# A nanobody against an Actinocorallia SCP-2 protein

The starting design is a 118-residue nanobody that sits against helices and an adjoining strand and loop of its target, an SCP-2 sterol transfer family protein from Actinocorallia. None of these binders has been made or tested; the structures and binding effects are all computed.

Target sequence: MAKHAFLSAAWLDAVDALRPEWPEPPAELAGLLINLIVKGGPDGDVQVHTNSGVVARGLDASATTTVTVPFEVAERLYVKNDPSLVMTAIMSGDLTIEGDSAQVMALIGVQGEPTAEQLAFQRKIQDLTA

Starting design: EVKLVESGGGLVQPGGSLRLSCAASGFTSIIILMGWYRQTPGKQRDLVADIFINGRTNYGDSVKGRFTISRDNTKNTVYLQMNSLKPEDTAVYYCAAILLENANPMYWGQGTQVTVSS

The two are predicted to dock like this:
């Protein structure tokens, strides 16, 4: 199976194709929209959003929180399910939040206790990521 | 038991100022984030401002430039200075806190009423 660079157009298409397999989100994430401006990746800055914890293409006008985040931090969080760099980036200022910081805390707080369905989805994300 | 106690609410004329305080006690770990939310009847709570333990702040769009959040980490107390108050700032204001520990719930105070009226 071909692998795609994290957040490339092909990667986003591949993740979108997995939409029927999106896991049931935790209650605190259900319907939660957070915009992301991901800085410093191989293709430059990328605009995406999360919907119930899953990355989707583009900014969503309904989201009231926008996070500007380094590419490495976003990749470790989303692809590797490792939030360890997120708090460091917040405290250093490399990650900035416009809007409600509690929404960001909720997003990173659920990464540590995945269900079987979430683990299976995470494996598919890893399998399609370079 | 974590307890948040708000004070400083009241009635003020448009253009006036108020300062809210919220003292935290009973916590067993570091309070990483403190903040203020407000709610009018029939609506969900909206962020007013929050502040991380390192002093970084975020503001709701409708209060930017008028409200200032600050924090005294030695007293675990958060303050909200509200200037240029408008009738639309009328709400119950809730203090909130998030502790550093994994999977922590958001803790809430009981709320303090702010009324901006001619």
């Amino acid at each position: 199976m071909a692998k795609h660079a994290f957040l490339s157009a092909a990667w986003l298409d591949a993740v979108d194709a997995l939409r029927p397999e999106w896991p049931e989100p935790p209650a605190e994430l259900a319907g939660l929209l957070i915009n992301l401006i991901v800085k410093g990746g191989p293709d430059g800055d990328v605009q995406v959003h999360t919907n119930s914890g899953v990355v989707a293409r583009g900014l969503d006008a309904s989201a009231t929180t926008t996070v500007t985040v380094p590419f490495e931090v976003a990749e470790r969080l989303y692809v590797k399910n490792d939030p360890s760099l997120v708090m460091t980036a917040i405290m250093s200022g490399d990650l900035t939040i416009e809007g409600d910081s509690a929404q960001v805390m909720a997003l990173i707080g659920v990464q540590g206790e995945p269900t079987a369905e979430q683990l299976a989805f995470q494996r598919k994300i890893q399998d399609l990521t370079a | 038991e974590v307890k948040l106690v708000e004070s400083g609410g009241g009635l003020v004329q448009p253009g006036g100022s108020l300062r809210l305080s919220c003292a935290a006690s009973g916590f067993t770990s570091i309070i990483i984030l403190m903040g203020w939310y407000r709610q009018t009847p029939g609506k969900q709570r909206d962020l007013v401002a929050d502040i991380f333990i390192n002093g970084r702040t975020n503001y709701g769009d409708s209060v930017k430039g008028r409200f200032t959040i600050s924090r005294d980490n030695t007293k675990n107390t958060v303050y909200l200075q509200m200037n240029s108050l408008k009738p639309e700032d009328t709400a119950v204001y809730y203090c909130a806190a998030i502790l550093l520990e994994n999977a922590n719930p958001m803790y809430w105070g009981q709320g303090t009423q702010v009324t901006v009226s001619s």

Numbering runs sequentially along each chain, without an antibody scheme. The binder's CDR2 lays Phe52 on a largely hydrophobic patch formed by target Ile90, Ile97, Ser101 and Met105, with hydrogen bonds around it. CDR1 and CDR3 add nonpolar contacts, while framework residues Tyr37 and Leu47 meet target Asp100.

## CDR2 and its hydrogen bonds

The first change, N54V, replaces an asparagine that rests on target Met91 and hydrogen-bonds to its backbone. This design is predicted to underperform the start, which remains the incumbent, the best design so far. No reliable pose emerges, but valine's side chain cannot form that hydrogen bond, a likely cost.

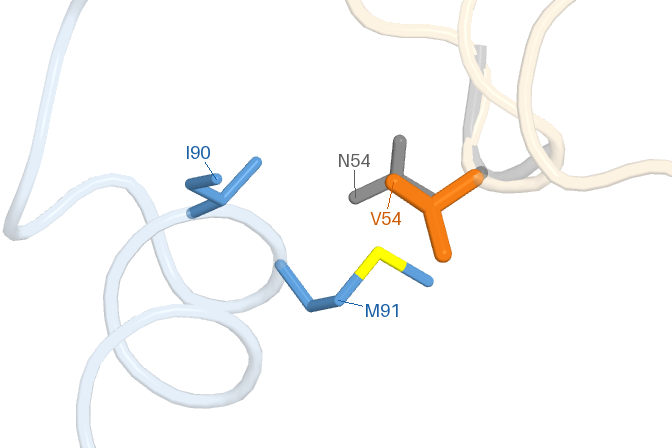
N54V overlaid on the earlier pose near Ile90 and Met91, with the old side chain gray, the new one orange and target residues blue. Throughout, dashed lines are the polar contacts of just the one model drawn; the description keeps to bonds found in a majority of the models.

F52W+N58H alters both the ring on the hydrophobic patch and an asparagine that hydrogen-bonds to target Ser101. What the pair does to predicted binding is weaken it. The binder's placement is uncertain; either larger side chain might crowd the site, and their effects cannot be separated.

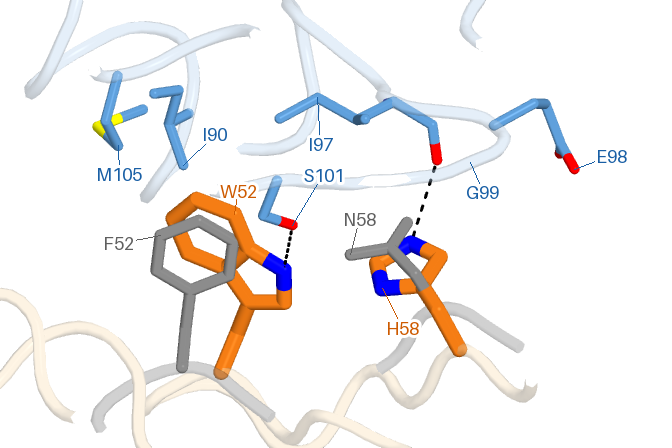
F52W+N58H among target Ile90, Ile97, Ser101 and Met105.

N58M changes only the asparagine bonded to target Ser101. Following this change, the modelled complex shows impaired binding. There is no dependable geometry to inspect, though methionine is longer and presumably a poor substitute for a hydrogen-bonding amide.

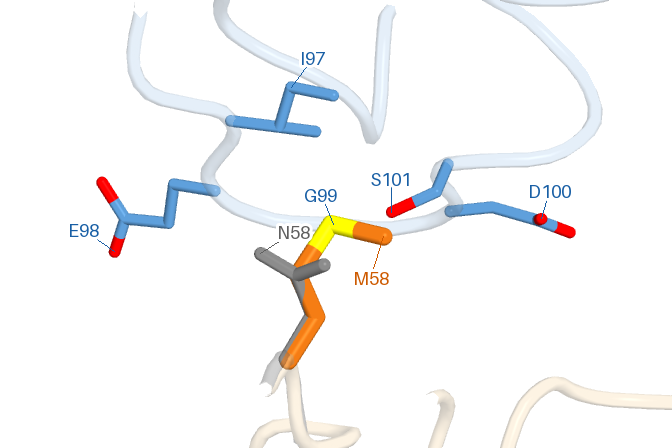
N58M superimposed on the earlier pose, beside target Ile97 through Ser101.

N58S puts a small hydroxyl-bearing residue at the same contact. This variant loses predicted affinity and has no well-defined pose. Serine can hydrogen-bond but is shorter, so reach may matter as well as polarity.

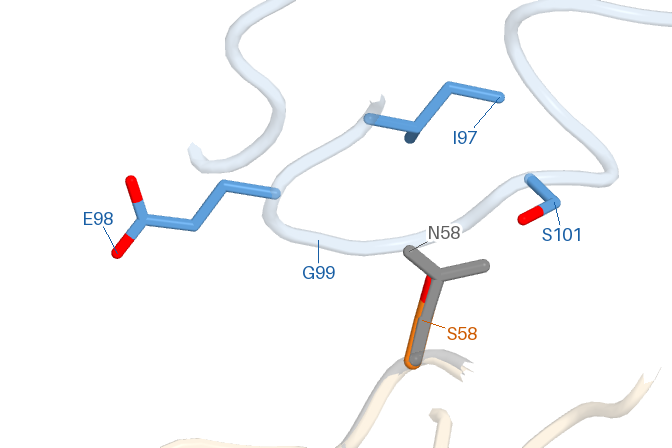
N58S placed on the earlier pose near target Ile97, Gly99 and Ser101.

N54G removes the side chain that meets target Met91. Introduced into the incumbent, it produces a loss in computed binding. The pose is unresolved, but glycine, like valine, lacks the amide, and it may also loosen the loop.

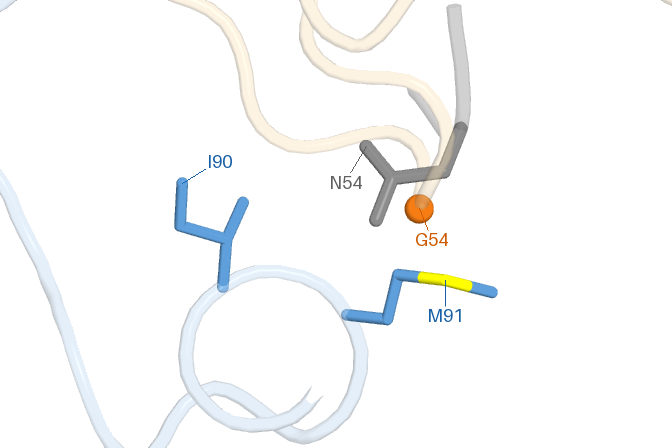
N54G beside target Ile90 and Met91.

## The rim at CDR2 and CDR3

R56I+N104R replaces an arginine hydrogen-bonded to the backbone of target Ile90 and a CDR3 asparagine with no persistent contact. The binder carrying both is predicted to outperform the incumbent, and takes its place. Its Ile56 only grazes Ile90, while its Arg104 lies against target Glu28 and Gln111, forming a salt bridge with the glutamate. That new attachment plausibly outweighs the lost hydrogen bond, although neither change is tried alone.

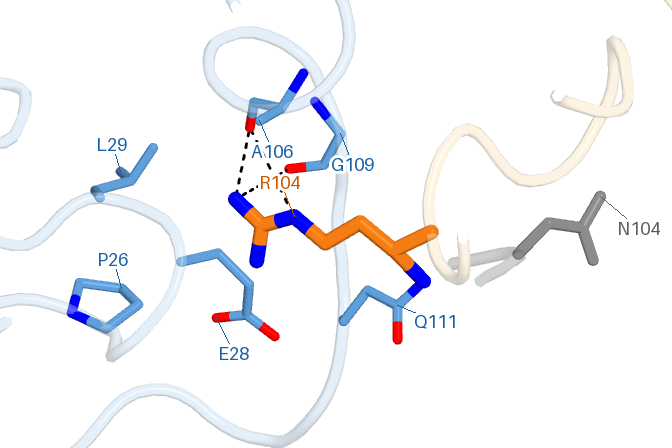
N104R with target Glu28, Gly109 and Gln111 nearby.

## CDR2 at Ser101 and Met91

D50N neutralizes an aspartate that hydrogen-bonds to the side chain and backbone of target Ser101, close to the like-charged target Asp100. Its effect on predicted binding is to weaken it greatly, leaving no trustworthy pose. One might expect relief from repulsion, but the carboxylate's ability to accept hydrogen bonds seems to matter more.

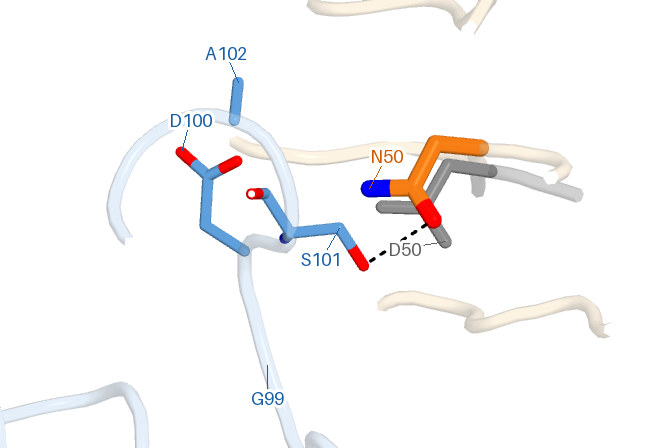
D50N facing target Asp100, Ser101 and Ala102.

N54F puts an aromatic ring where the amide bonds to the backbone of target Met91. Following this change, the modelled complex shows severely impaired binding and no settled arrangement. Valine, glycine and phenylalanine differ widely in size, which points to the missing amide as their shared problem.

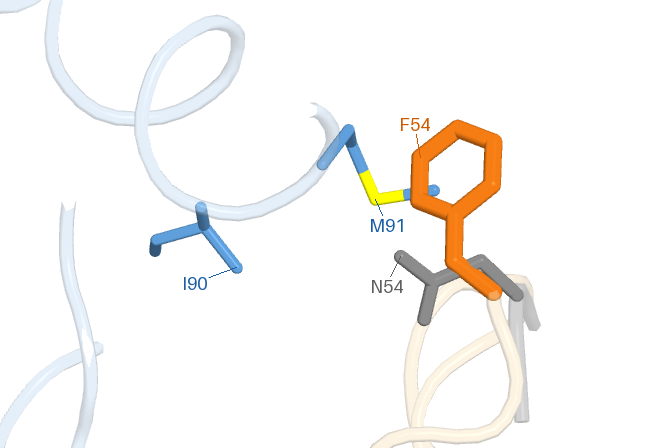
N54F overlaid on the earlier pose at target Ile90 and Met91.

## The nonpolar contacts of CDR1 and CDR3

I32Y replaces a CDR1 isoleucine that, in the incumbent, touches target Met87 and Met91. The variant loses predicted affinity. Tyrosine keeps Met87 but gives up Met91, while binder Leu100 picks up target Met105. A compact aliphatic side chain probably fits the methionines better than a long, flat one.

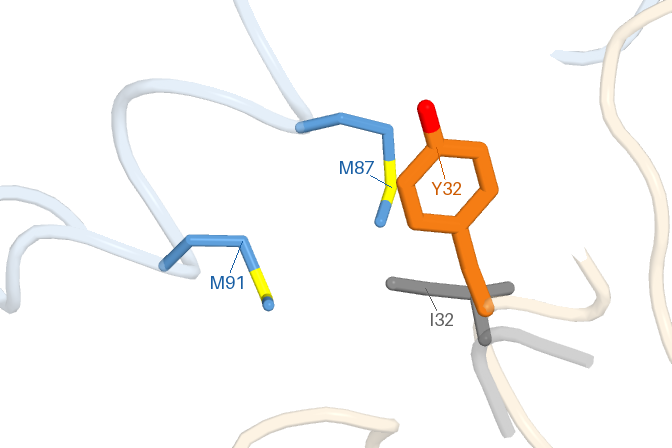
I32Y beside target Met87 and Met91.

I98M changes a CDR3 isoleucine lying against target Ala102 and Met105. Introduced into the incumbent, it reduces computed binding, and the binder cannot be placed with confidence. Both residues are hydrophobic, so isoleucine's stiffer, branched shape may be what suits this helix.

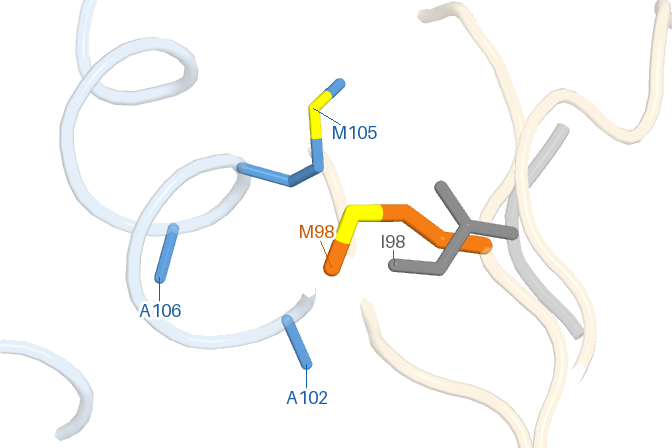
I98M near target Ala102, Met105 and Ala106.

## Either side of the hydrophobic patch

N58E replaces an asparagine that now hydrogen-bonds to the backbone of target Ile97 as well as to Ser101. This design is predicted to underperform the incumbent by a wide margin. Without a firm pose the cause is conjecture, but glutamate loses the amide's donor group and brings negative charge toward target Glu98 and Asp100.

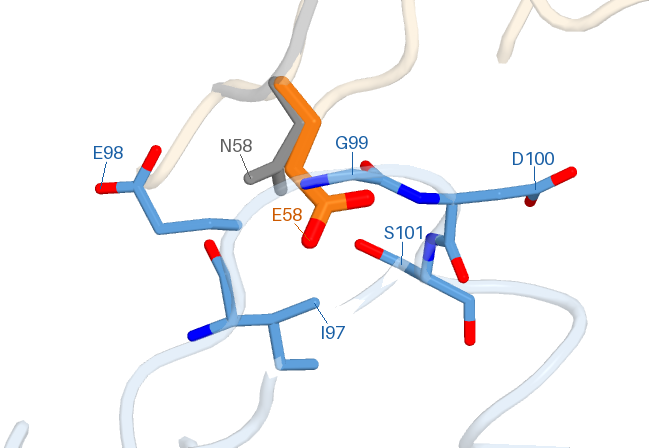
N58E superimposed on the earlier pose along target Ile97 through Ser101.

I32D puts a carboxylate in place of the isoleucine touching target Met87 and Met91. What this does to predicted binding is weaken it sharply, with no clear docking position. Burying a charge against methionines is probably costly; together with the tyrosine result, this suggests that both shape and hydrophobicity count.

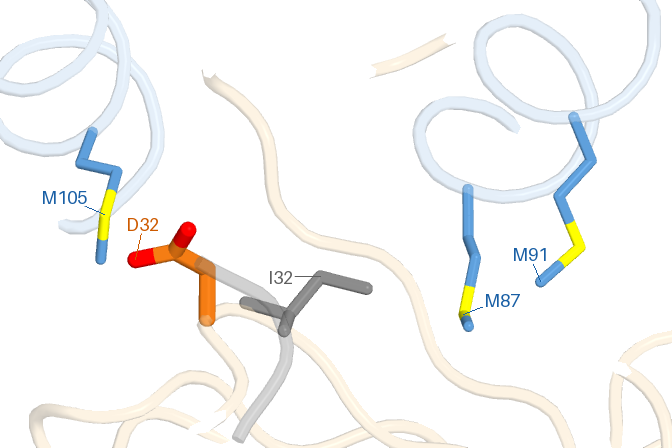
I32D near target Met87, Met91 and Met105.

L33H swaps the CDR1 leucine resting on target Ser101 for a polar ring. Following the swap, the modelled complex shows much poorer binding. Its geometry is uncertain, but histidine may fit badly beside a serine that binder Asp50 and Asn58 also engage.

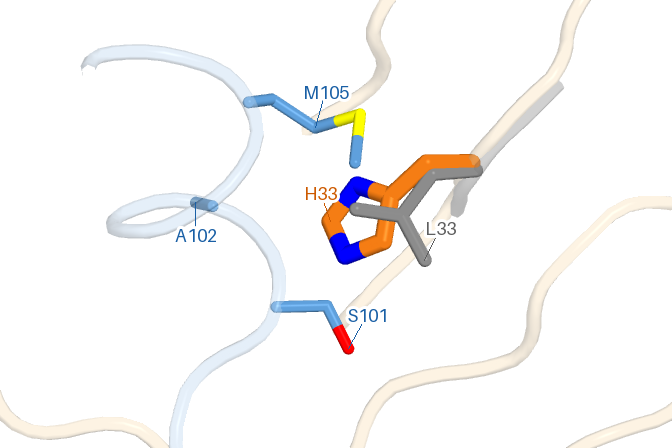
L33H placed on the earlier pose by target Ser101, Ala102 and Met105.

N58F+R104N replaces the amide bonded to target Ile97 and Ser101, and reverts the arginine that meets target Glu28 and Gln111. This variant loses a great deal of predicted affinity and yields no reliable pose. Losing polar attachments at both sites could explain it, but the share of each is unknown.

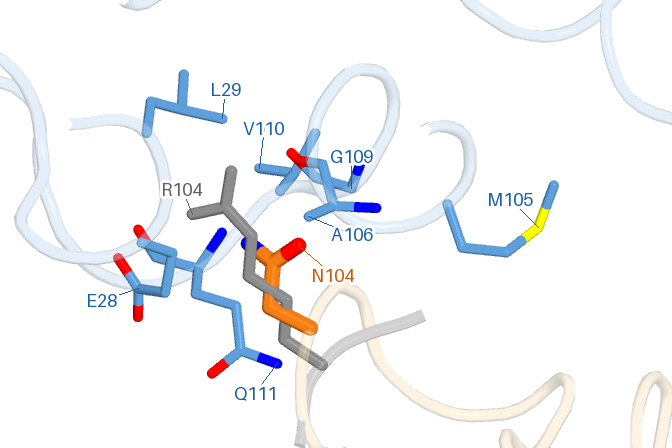
R104N with target Glu28, Gly109 and Gln111 nearby.

## CDR3 along the target helix

P105K changes a binder proline that makes no lasting contact with the target. Introduced into the incumbent, it produces a gain in predicted binding and is carried forward. The lysine finds no stable partner either, although neighbouring Arg104 now reaches target Gly109. Removing proline may let the loop settle differently; direct contacts at this position do not explain the gain.

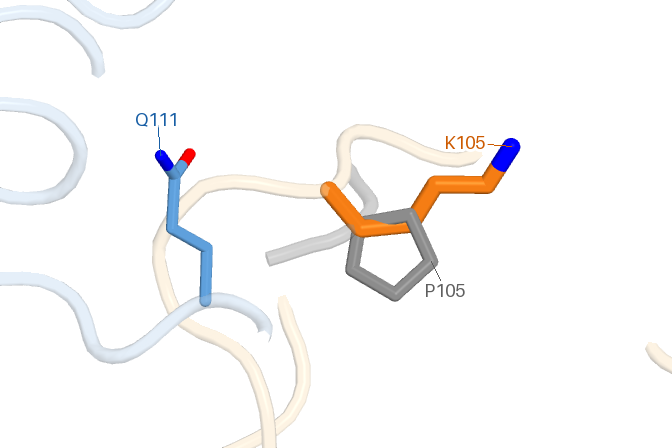
P105K near target Gln111.

A103L enlarges a CDR3 alanine that touches target Met105. The binder carrying it is predicted to outperform the incumbent, and this change is kept too. Leucine spans target Met87, Met105, Ile108 and Gly109, while binder Leu100 loses a contact with Met87. Fuller coverage of this nonpolar surface likely more than pays for that loss.

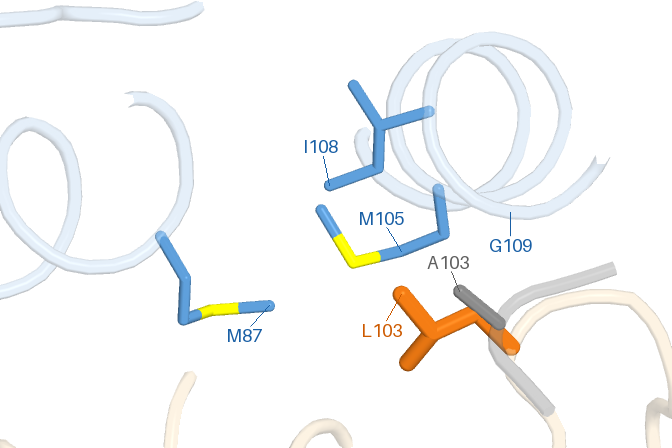
A103L among target Met87, Met105, Ile108 and Gly109.

## CDR1 at Ser101

L33Y replaces the leucine against target Ser101 with a larger aromatic residue. Its effect on predicted binding is to weaken it greatly, so the incumbent stands. No convincing pose results, but tyrosine and histidine together suggest that this spot has little room for a rigid, polar ring.

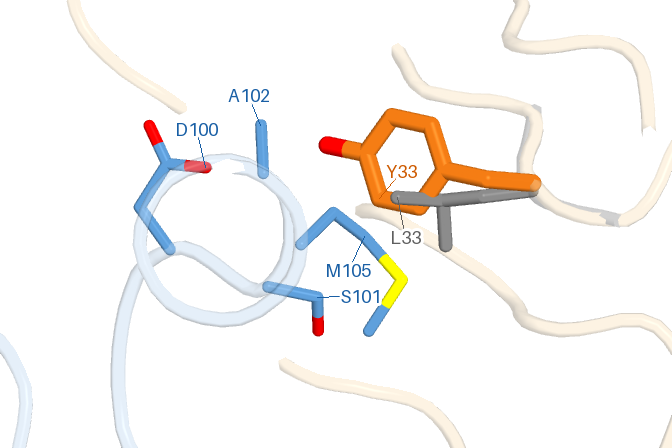
L33Y overlaid on the earlier pose near target Asp100, Ser101, Ala102 and Met105.

## The whole interface

The best design of the series carries R56I+A103L+N104R+P105K. It is predicted to bind far better than the start, with a confidently modelled interface.

Final design: EVKLVESGGGLVQPGGSLRLSCAASGFTSIIILMGWYRQTPGKQRDLVADIFINGITNYGDSVKGRFTISRDNTKNTVYLQMNSLKPEDTAVYYCAAILLENLRKMYWGQGTQVTVSS

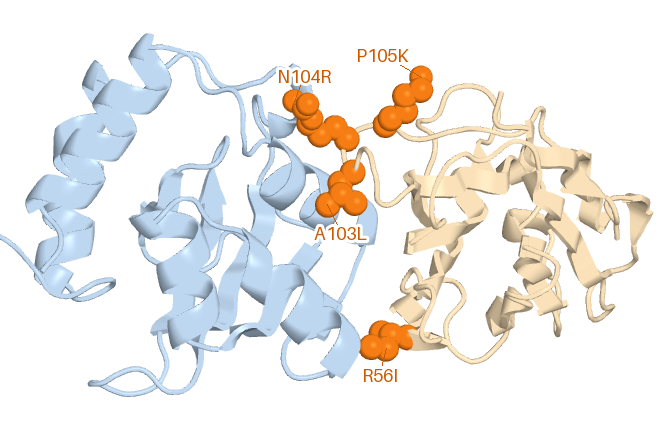
The final complex, with the target pale blue, the binder pale orange and side chains differing from the start as orange spheres.

The predictions favor a hydrophobic centre with closely fitted side chains. On the binder, that means Phe52 on the patch around target Ile90 and Met105, Ile32 against target Met87 and Met91, Leu33 on target Ser101, and Ile98 against target Ala102 and Met105. Leucine at binder position 103 extends this packing further than alanine does.

Around that centre, they favor keeping the binder's short hydrogen-bonding residues: Asp50 and Asn58 for target Ser101, and Asn54 for the backbone of target Met91. Binder Tyr37, Leu47 and Met106 also make contact, but are never varied.

At the rim, they favor lysine over proline at binder position 105, and Arg104 in combination with Ile56. In the final model that arginine lies against target Glu28, Gly109 and Val110 and hydrogen-bonds to the Gly109 backbone. The earlier salt bridge is absent, so its reach may matter as much as its charge.

On the same predicted evidence, the things to avoid in the binder are replacing the amides at 54 and 58, neutralizing Asp50, putting an acid at 32 or polar rings at 32 and 33, and exchanging the branched Ile98 for flexible methionine.